Designing a minibinder against a phosphopantetheine-binding protein

How can a binder cover a surface that is partly oily and partly charged? This site on a phosphopantetheine-binding protein from Rhizobium radiobacter mixes phenylalanines and valines with acidic side chains, an arginine and a glycine-containing loop. Burying nonpolar groups is usually favorable, whereas burying a charge without a partner is costly. All structures and shifts in binding described here come from computation, and none has been measured.

Target sequence: MDFVEPKTATQIKVAKIWSEVLSIGPVGLDDDFFELGGDSFDATRVLTRVKEEFSKPLSFRNLVEAPVLRDFSRLIAV

Starting binder: MSEDEIIERARRNYFGILEMLIRESGATTPERIAYLFRLVRRAFRRFVRRVRRRFRRRRGARAAAEEQ

The two are predicted to dock like this:
């Protein structure tokens, strides 16, 4: 999978959250949460961290419908 | 990790999230639960299509390299 570097502040922060929650290396814009091995426990942690850092209470539905980092980050920035 | 292994792991993880969707939404009727199941199934099918397309590209790139 080709790495596409996060560019916006939101994308960089979300990529860091995914990397830390999943215990993996750098996460790119085109990386898919479930392809990276994310499970329901990881999803809970991601959503909690996003609420803490962005004051944005995103849902499990949001993640399921937008599992690619770029698309998930878009939900936060708007 | 193989294409099949990626898809099998993701299937478990997508349908593991279905329980969280049910809790989050408060769905208690068969009709509402069936709706959430279809939502997850559609998302998983999109995921599978993306993975299969990526592996098809990788096979093409490998075949081209072998001709060199």
């Amino acid at each position: 999978m080709d790495f596409v570097e996060p560019k916006t502040a939101t994308q960089i922060k979300v990529a860091k959250i995914w990397s830390e929650v999943l215990s993996i290396g750098p996460v790119g814009l085109d990386d898919d949460f479930f392809e990276l091995g994310g499970d329901s426990f990881d999803a809970t942690r991601v959503l909690t961290r996003v609420k803490e850092e962005f004051s944005k209470p995103l849902s499990f539905r949001n993640l399921v419908e937008a599992p690619v980092l770029r698309d998930f980050s878009r939900l936060i920035a708007v | 990790m193989s294409e099949d292994e990626i898809i099998e792991r993701a299937r478990r993880n997508y349908f593991g999230i279905l329980e969280m969707l049910i809790r989050e939404s408060g769905a208690t009727t068969p009709e509402r639960i069936a709706y959430l199941f279809r939502l997850v199934r559609r998302a998983f099918r999109r995921f599978v299509r993306r993975v299969r397309r990526r592996f098809r590209r990788r096979r093409g790139a490998r075949a081209a390299a072998e001709e060199q």

The 68-residue binder meets the target with two helices. Each candidate makes changes to the reference, the best design so far, and is compared with it. Changes always refer to the binder.

1. What follows from I17L with F47E? In the binder's first helix, Ile17 rests against target Phe34, Ser40, Phe60 and Val64; in the second, Phe47 covers target Asp32, Phe34 and Glu35. Predicted binding is greatly reduced, and the starting design remains the reference. No reliable complex emerges. Glutamate beside two target acids could be repelled, though the differently branched leucine may also contribute.

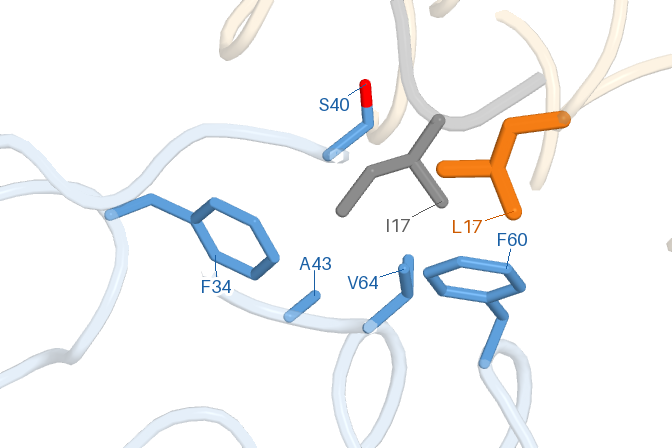
I17L with target Phe34, Ser40, Phe60 and Val64; in the close-ups, the old side chain is gray, the new one orange and target residues blue. These views use one predicted model apiece and draw its polar contacts as dashes; the description keeps to bonds found in a majority of the models.

2. How does N13L with R50M fare? Binder Asn13 hydrogen-bonds to the backbone of target Gly38 and touches target Asp39, while binder Arg50 forms a salt bridge with target Asp32. The candidate is predicted to bind much worse and is dropped. Its placement is uncertain, but neither new side chain can reproduce the old polar bond, which plausibly explains the loss.

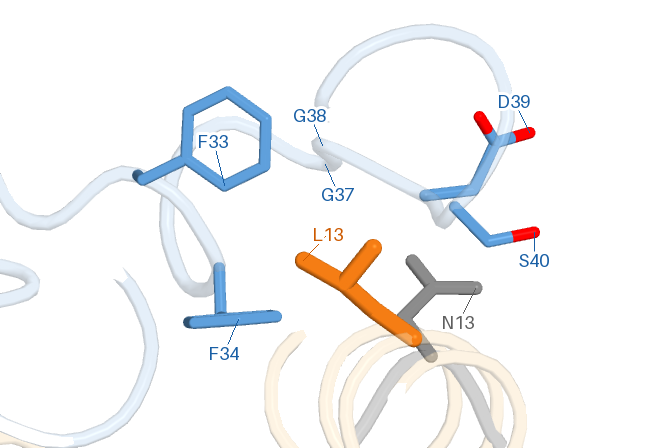
N13L laid onto the reference pose, near target Gly37, Gly38 and Asp39.

3. What happens with I6V and L21F? In the first helix, Ile6 leans on target Glu35, and Leu21 on target Phe60 and Arg61. The pair is predicted to destabilize the complex and is not kept. The shorter valine hardly reaches Glu35, the new ring touches only Phe60, and binder Glu24 loses its hydrogen bond to the Phe60 backbone. The larger ring may disturb the fit nearby.

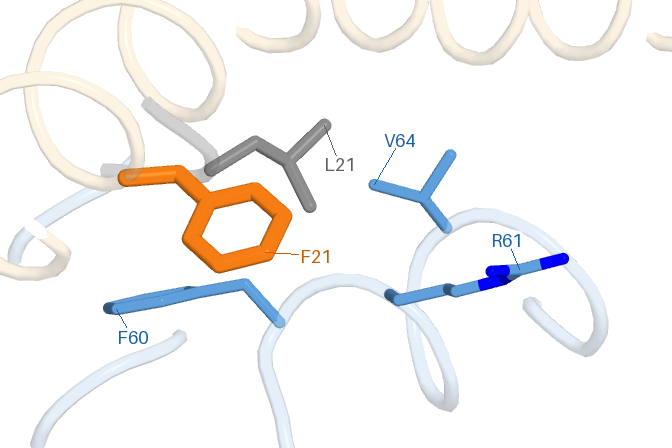
L21F beside target Phe60, Arg61 and Val64.

4. What is the effect of Y14M with I17W? Binder Tyr14 lies against target Phe34, which binder Ile17 also touches along with target Ser40, Phe60 and Val64. Predicted binding is reduced, so the reference stands. Met14 finds no lasting partner, and Trp17 reaches only the two phenylalanines. Binder Glu24 gains a bond to the target Arg61 backbone, but contacts with target Gly37, Gly38 and Val64 fall away elsewhere, suggesting that the bulky tryptophan shifts the helices.

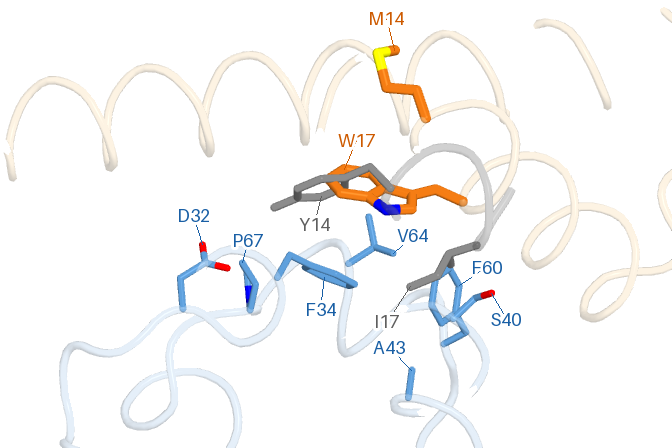
I17W and Y14M around target Phe34, Ser40, Phe60 and Val64.

5. How do E24H and F47L compare with the reference? Binder Glu24 touches target Ser59 and Phe60 and accepts a hydrogen bond from the Phe60 backbone; binder Phe47 covers target Asp32, Phe34 and Glu35. By the model, this candidate is less likely to bind, and it is set aside. Leu47 keeps the same neighbors, and binder Leu39 and Val51 add contacts, but His24 merely touches Phe60. The missing backbone bond is the likelier cause.

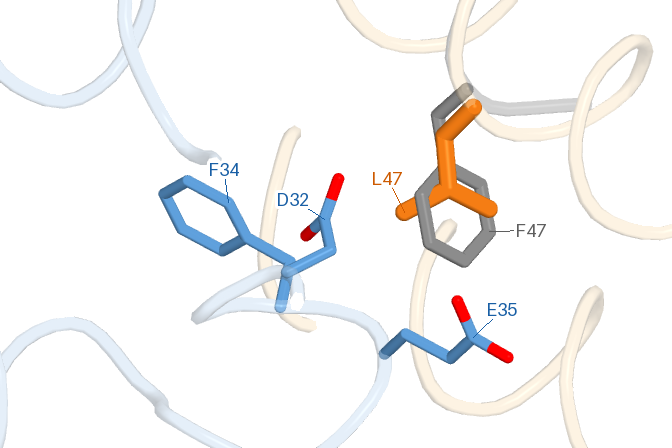
F47L next to target Asp32, Phe34 and Glu35.

6. What comes of L21K with A43L? Binder Leu21 sits against target Phe60 and Arg61, and binder Ala43, in the second helix, against target Val64. The changes are predicted to destabilize the complex severely and are discarded. The model cannot place the binder with confidence. Lysine would bring positive charge near an arginine, and leucine may crowd a space that alanine fits.

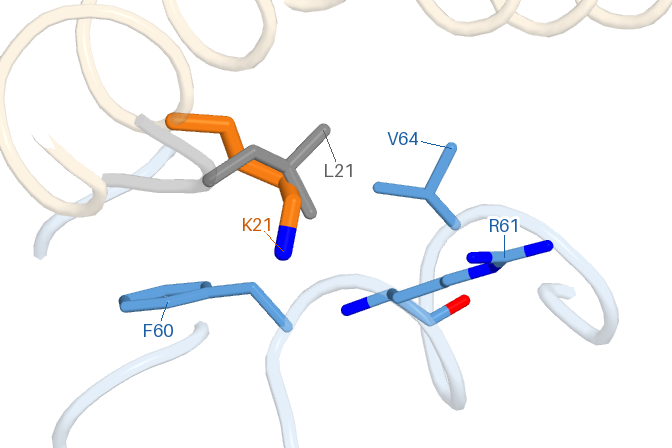
L21K facing target Phe60, Arg61 and Val64.

7. What do L39D and F47Y do together? In the second helix, Leu39 touches target Arg61 and Glu65, while Phe47 lies over target Asp32, Phe34 and Glu35. Predicted binding falls sharply, and neither change is kept. With no dependable structure, the cause is conjecture: aspartate might pair with Arg61, but it gives up nonpolar surface and approaches Glu65, while tyrosine adds a hydroxyl that needs room and a partner.

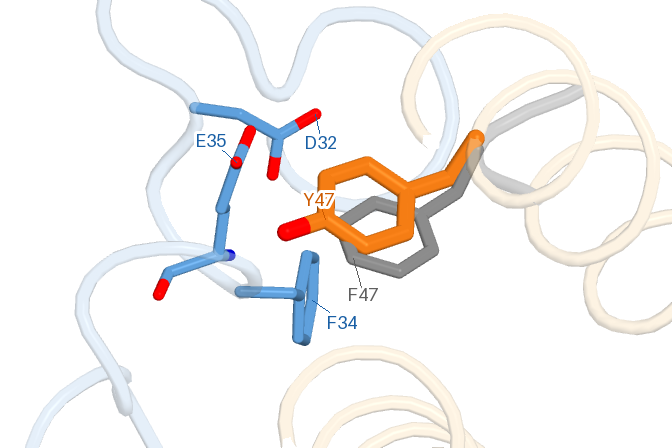
F47Y laid onto the reference pose, near target Asp32, Phe34 and Glu35.

8. Where does L21F with Y35F lead? Binder Leu21 contacts target Phe60 and Arg61, and the hydroxyl of binder Tyr35, in the second helix, hydrogen-bonds to that arginine. The candidate is predicted to bind worse and is passed over. Phe21 retains both neighbors this time, while binder Phe35, lacking the hydroxyl, only grazes Arg61. The lost bond may matter, but so may L21F, which also appears in candidate 3.

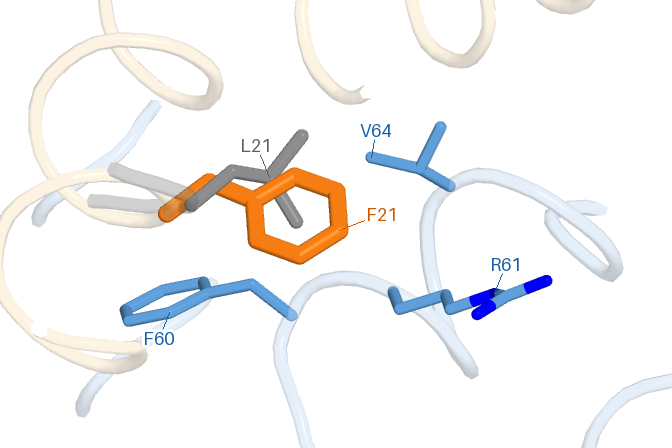
L21F with target Phe60, Arg61 and Val64.

9. What results from R9H with N13L? Binder Arg9 hydrogen-bonds to the backbone of target Glu35 and touches target Gly37; one turn along, Asn13 bonds to the target Gly38 backbone. This candidate is far less likely to bind, by the model, and the reference stays. No trustworthy arrangement is found. Histidine is shorter than arginine and leucine cannot hydrogen-bond through its side chain, so both links to the target backbone may be lost.

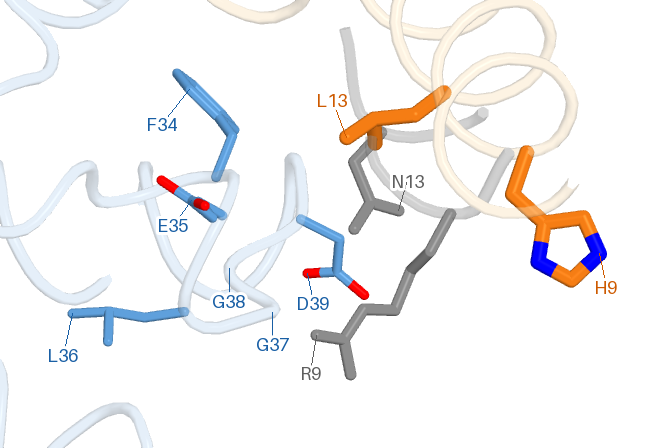
N13L and R9H along target Phe34, Glu35, Gly37, Gly38 and Asp39.

10. How does the complex respond to M20E and R54Y? Binder Met20 lies against target Ser40 and Phe60, while binder Arg54 touches target Met1 and forms a salt bridge with target Glu35. Predicted binding is much reduced, and the changes are dropped. The binder's position is unresolved. A charge against the Phe60 ring and the loss of an ion pair are both plausible penalties.

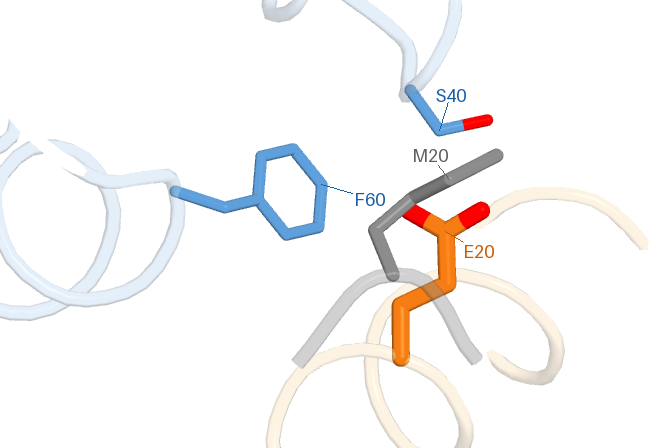
M20E near target Ser40 and Phe60.

11. What about Y14R with Y35L? Binder Tyr14 rests on target Phe34, and binder Tyr35 hydrogen-bonds to target Arg61. The pair is predicted to destabilize the complex greatly and is not adopted. No convincing complex is available to inspect. Arginine may be a poor substitute for a ring against Phe34, and leucine cannot bond to Arg61, but their effects cannot be separated.

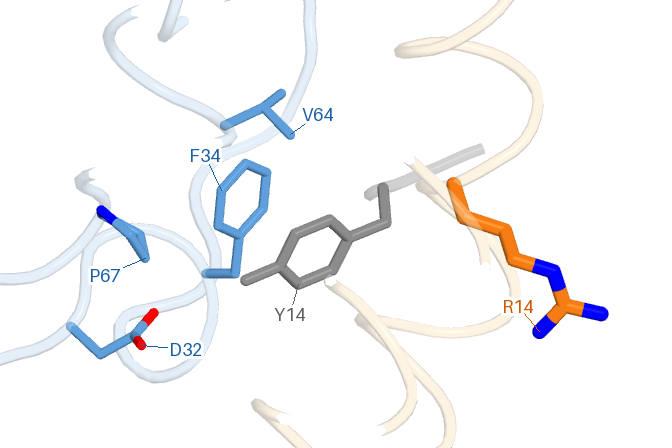
Y14R laid onto the reference pose, near target Asp32, Phe34, Val64 and Pro67.

12. What follows from L18I with M20A? In the first helix, Leu18 has no regular contact with the target, while Met20 touches target Ser40 and Phe60. The candidate is predicted to bind far worse, leaving the reference as it was. Ile18 also stays clear of the target, and Ala20 reaches only Phe60. Elsewhere, binder Arg9 leaves target Gly37 and Phe47 leaves target Phe34, while Leu39 and Arg50 gain target Val64 and Val68, respectively. These exchanges do not readily explain so large a loss.

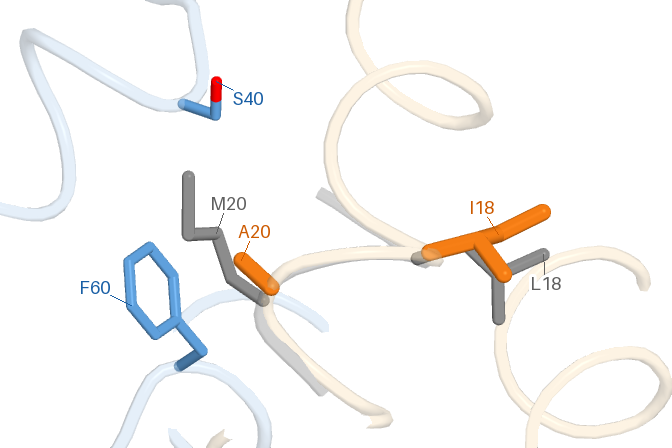
M20A and L18I, shown with target Ser40 and Phe60.

13. How does M20A fare with Y35E? Binder Met20 contacts target Ser40 and Phe60, and binder Tyr35 hydrogen-bonds to target Arg61. Predicted binding is improved, and this candidate becomes the reference. Ala20 touches only Phe60, and the binder's new Glu35 has no persistent partner. Binder Asn13 moves its backbone bond from target Gly38 to Phe34, Tyr14 gains a hydrogen bond to target Asp32, and Arg9 lets go of target Glu35 and Gly37. The first helix appears to settle differently, perhaps helped by a distant attraction between the new glutamate and Arg61. Since candidate 12 shares M20A, its loss may stem from L18I or from that particular pairing.

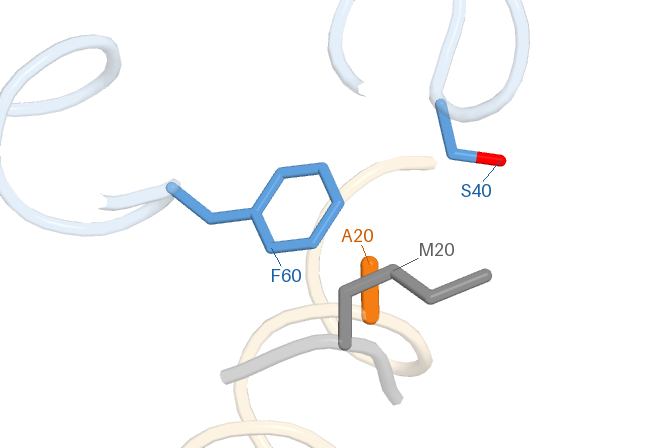
M20A beside target Ser40 and Phe60.

14. What happens when I6S and R32Q are added? Binder Ile6 leans on target Glu35, whereas binder Arg32, in the second helix, makes no sustained target contact. Predicted binding is essentially unchanged, so candidate 13 remains the reference. Ser6 hydrogen-bonds to target Glu35, binder Ala10 now touches the same residue, and Gln32 stays out of the interface. A polar contact may roughly compensate for the nonpolar one.

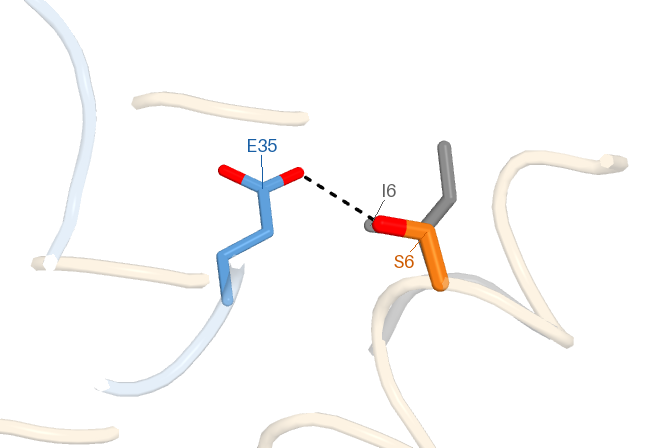
I6S next to target Glu35.

15. What is the effect of I17M with F47A? Binder Ile17 touches target Phe34, Ser40, Phe60 and Val64, while Phe47 in this reference contacts target Asp32 and Glu35. The pair is predicted to stabilize the complex, and both changes enter the reference. Met17 keeps the isoleucine's neighbors and also reaches target Ala43, while Ala47 only brushes the two acids. Binder Arg9 regains target Gly37 and its bond to the target Glu35 backbone, and Ala10 meets that glutamate, though Asn13 leaves Gly37. Flexible methionine may fill the nonpolar patch better, and removing a ring from beside the acids may also help; neither change is tested alone.

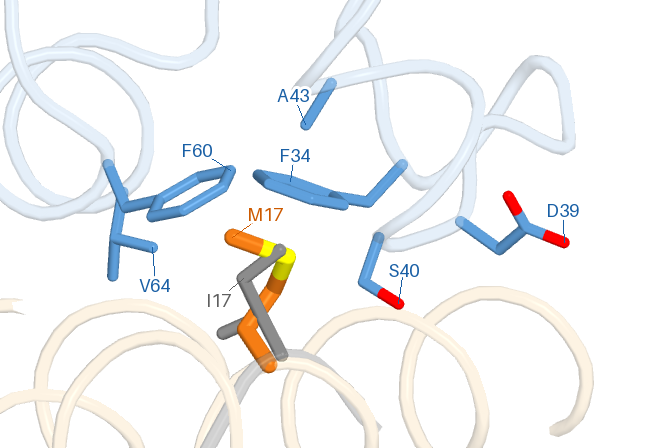
I17M among target Phe34, Ser40, Ala43, Phe60 and Val64.

16. How do E24N and R50L fare? Binder Glu24 touches target Ser59 and hydrogen-bonds to the backbone of target Phe60 and Arg61; binder Arg50 pairs with target Asp32 and touches target Val68. By the model, the candidate is less likely to bind, and candidate 15 remains the reference. Asn24 keeps only a contact with Phe60, and Leu50 has no stable partner. Asparagine is probably too short for the backbone bonds, and leucine cannot form the salt bridge.

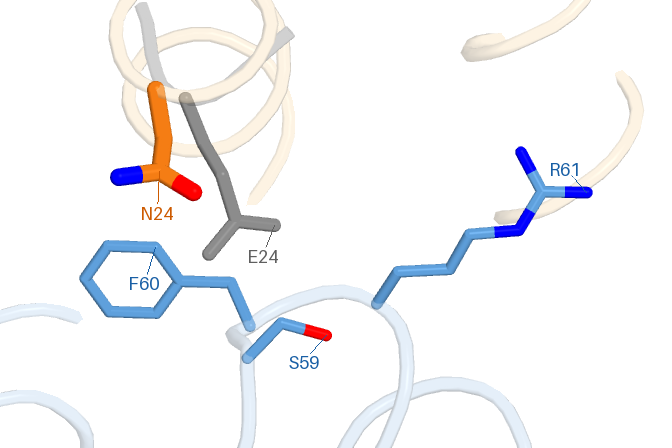
E24N near target Ser59, Phe60 and Arg61.

17. What comes of A10K with Y14L? Binder Ala10 touches target Glu35, and binder Tyr14 hydrogen-bonds to target Asp32 while lying against target Phe34 and Pro67. Predicted binding is sharply reduced, and the pair is dropped. Lys10 forms salt bridges with target Asp32 and Glu35, but Leu14 loses hold of the target, and binder Ile6, Arg9 and Asn13 also shed contacts. The new ion pairs apparently cannot replace the tyrosine, or the lysine itself displaces the helix.

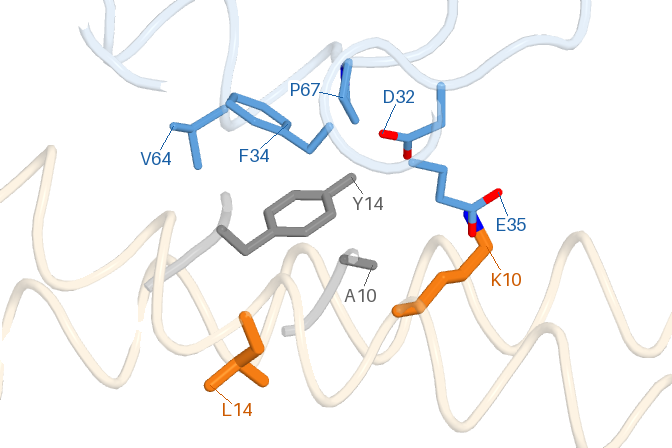
Y14L and A10K around target Asp32, Phe34, Glu35 and Pro67.

18. What do N13I and A43H do? Binder Asn13 bonds to the backbone of target Phe34 and touches target Gly38; binder Ala43 sits against target Val64. The candidate is predicted to bind much worse and is not kept. Ile13 touches Phe34 and Gly37 without a hydrogen bond, and His43 contacts target Val64 and Glu65. Binder Arg9, Ala10 and Tyr14 lose contacts. As in earlier candidates, a nonpolar residue at 13 or added bulk at 43 may be responsible.

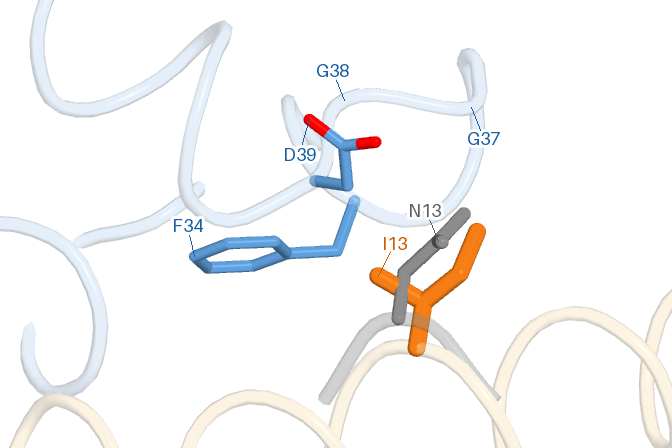
N13I beside target Phe34, Gly37, Gly38 and Asp39.

19. What results from E24P with R46F? Binder Glu24 touches target Ser59 and bonds to the backbone of target Phe60 and Arg61, while binder Arg46, in the second helix, only skims target Glu65. The changes are predicted to destabilize the complex, so the reference stands. Neither new residue maintains contact with the target. Proline cannot make glutamate's side-chain bonds and may also distort the helix.

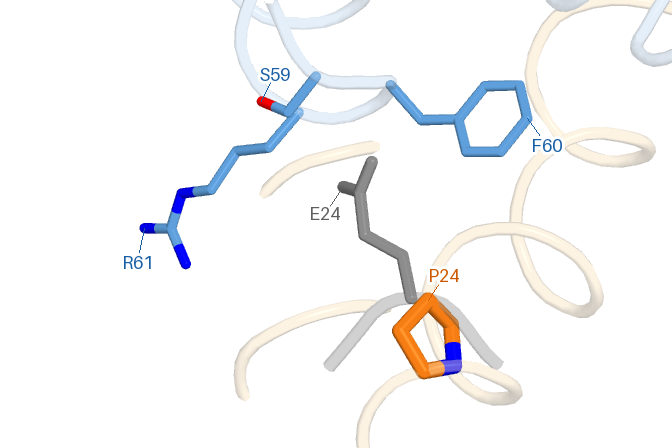
E24P near target Ser59, Phe60 and Arg61.

The best design overall is candidate 15, carrying I17M, M20A, Y35E and F47A. It is predicted to bind far better than the starting design, and its interface is modelled with confidence.

Final binder: MSEDEIIERARRNYFGMLEALIRESGATTPERIAELFRLVRRAFRRAVRRVRRRFRRRRGARAAAEEQ

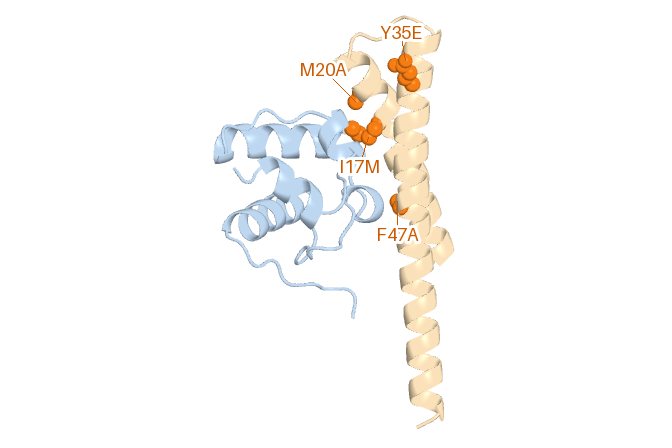
The final complex, with the target pale blue, the binder pale orange and side chains that differ from the start as orange spheres.

What does this target want from a binder? Because the changes come in pairs, preferences at single positions are inferences. The predictions favor a nonpolar center, with flexible methionine at binder position 17 between target Phe34, Phe60 and Val64, leucines at 21 and 39, and a small alanine at 43. Tyrosine at 14 suits both the Phe34 ring and target Asp32. Alanine serves at 20 and 47 in the final combination, and binder position 35 need not hydrogen-bond to target Arg61.

Around this center, the predictions favor polar side chains with specific partners: binder Arg9 and Asn13 for the target backbone from Phe34 to Leu36, Glu24 for the backbone of target Phe60 and Arg61, and Arg50, Arg54 and Arg58 for target Asp32, Glu35 and Asp2, respectively. They argue against nonpolar replacements at binder positions 13 and 50, losing Tyr14 or Glu24, added bulk at 21 or 43, tryptophan at 17, lysine at 21, and acidic side chains at 20, 39 or 47.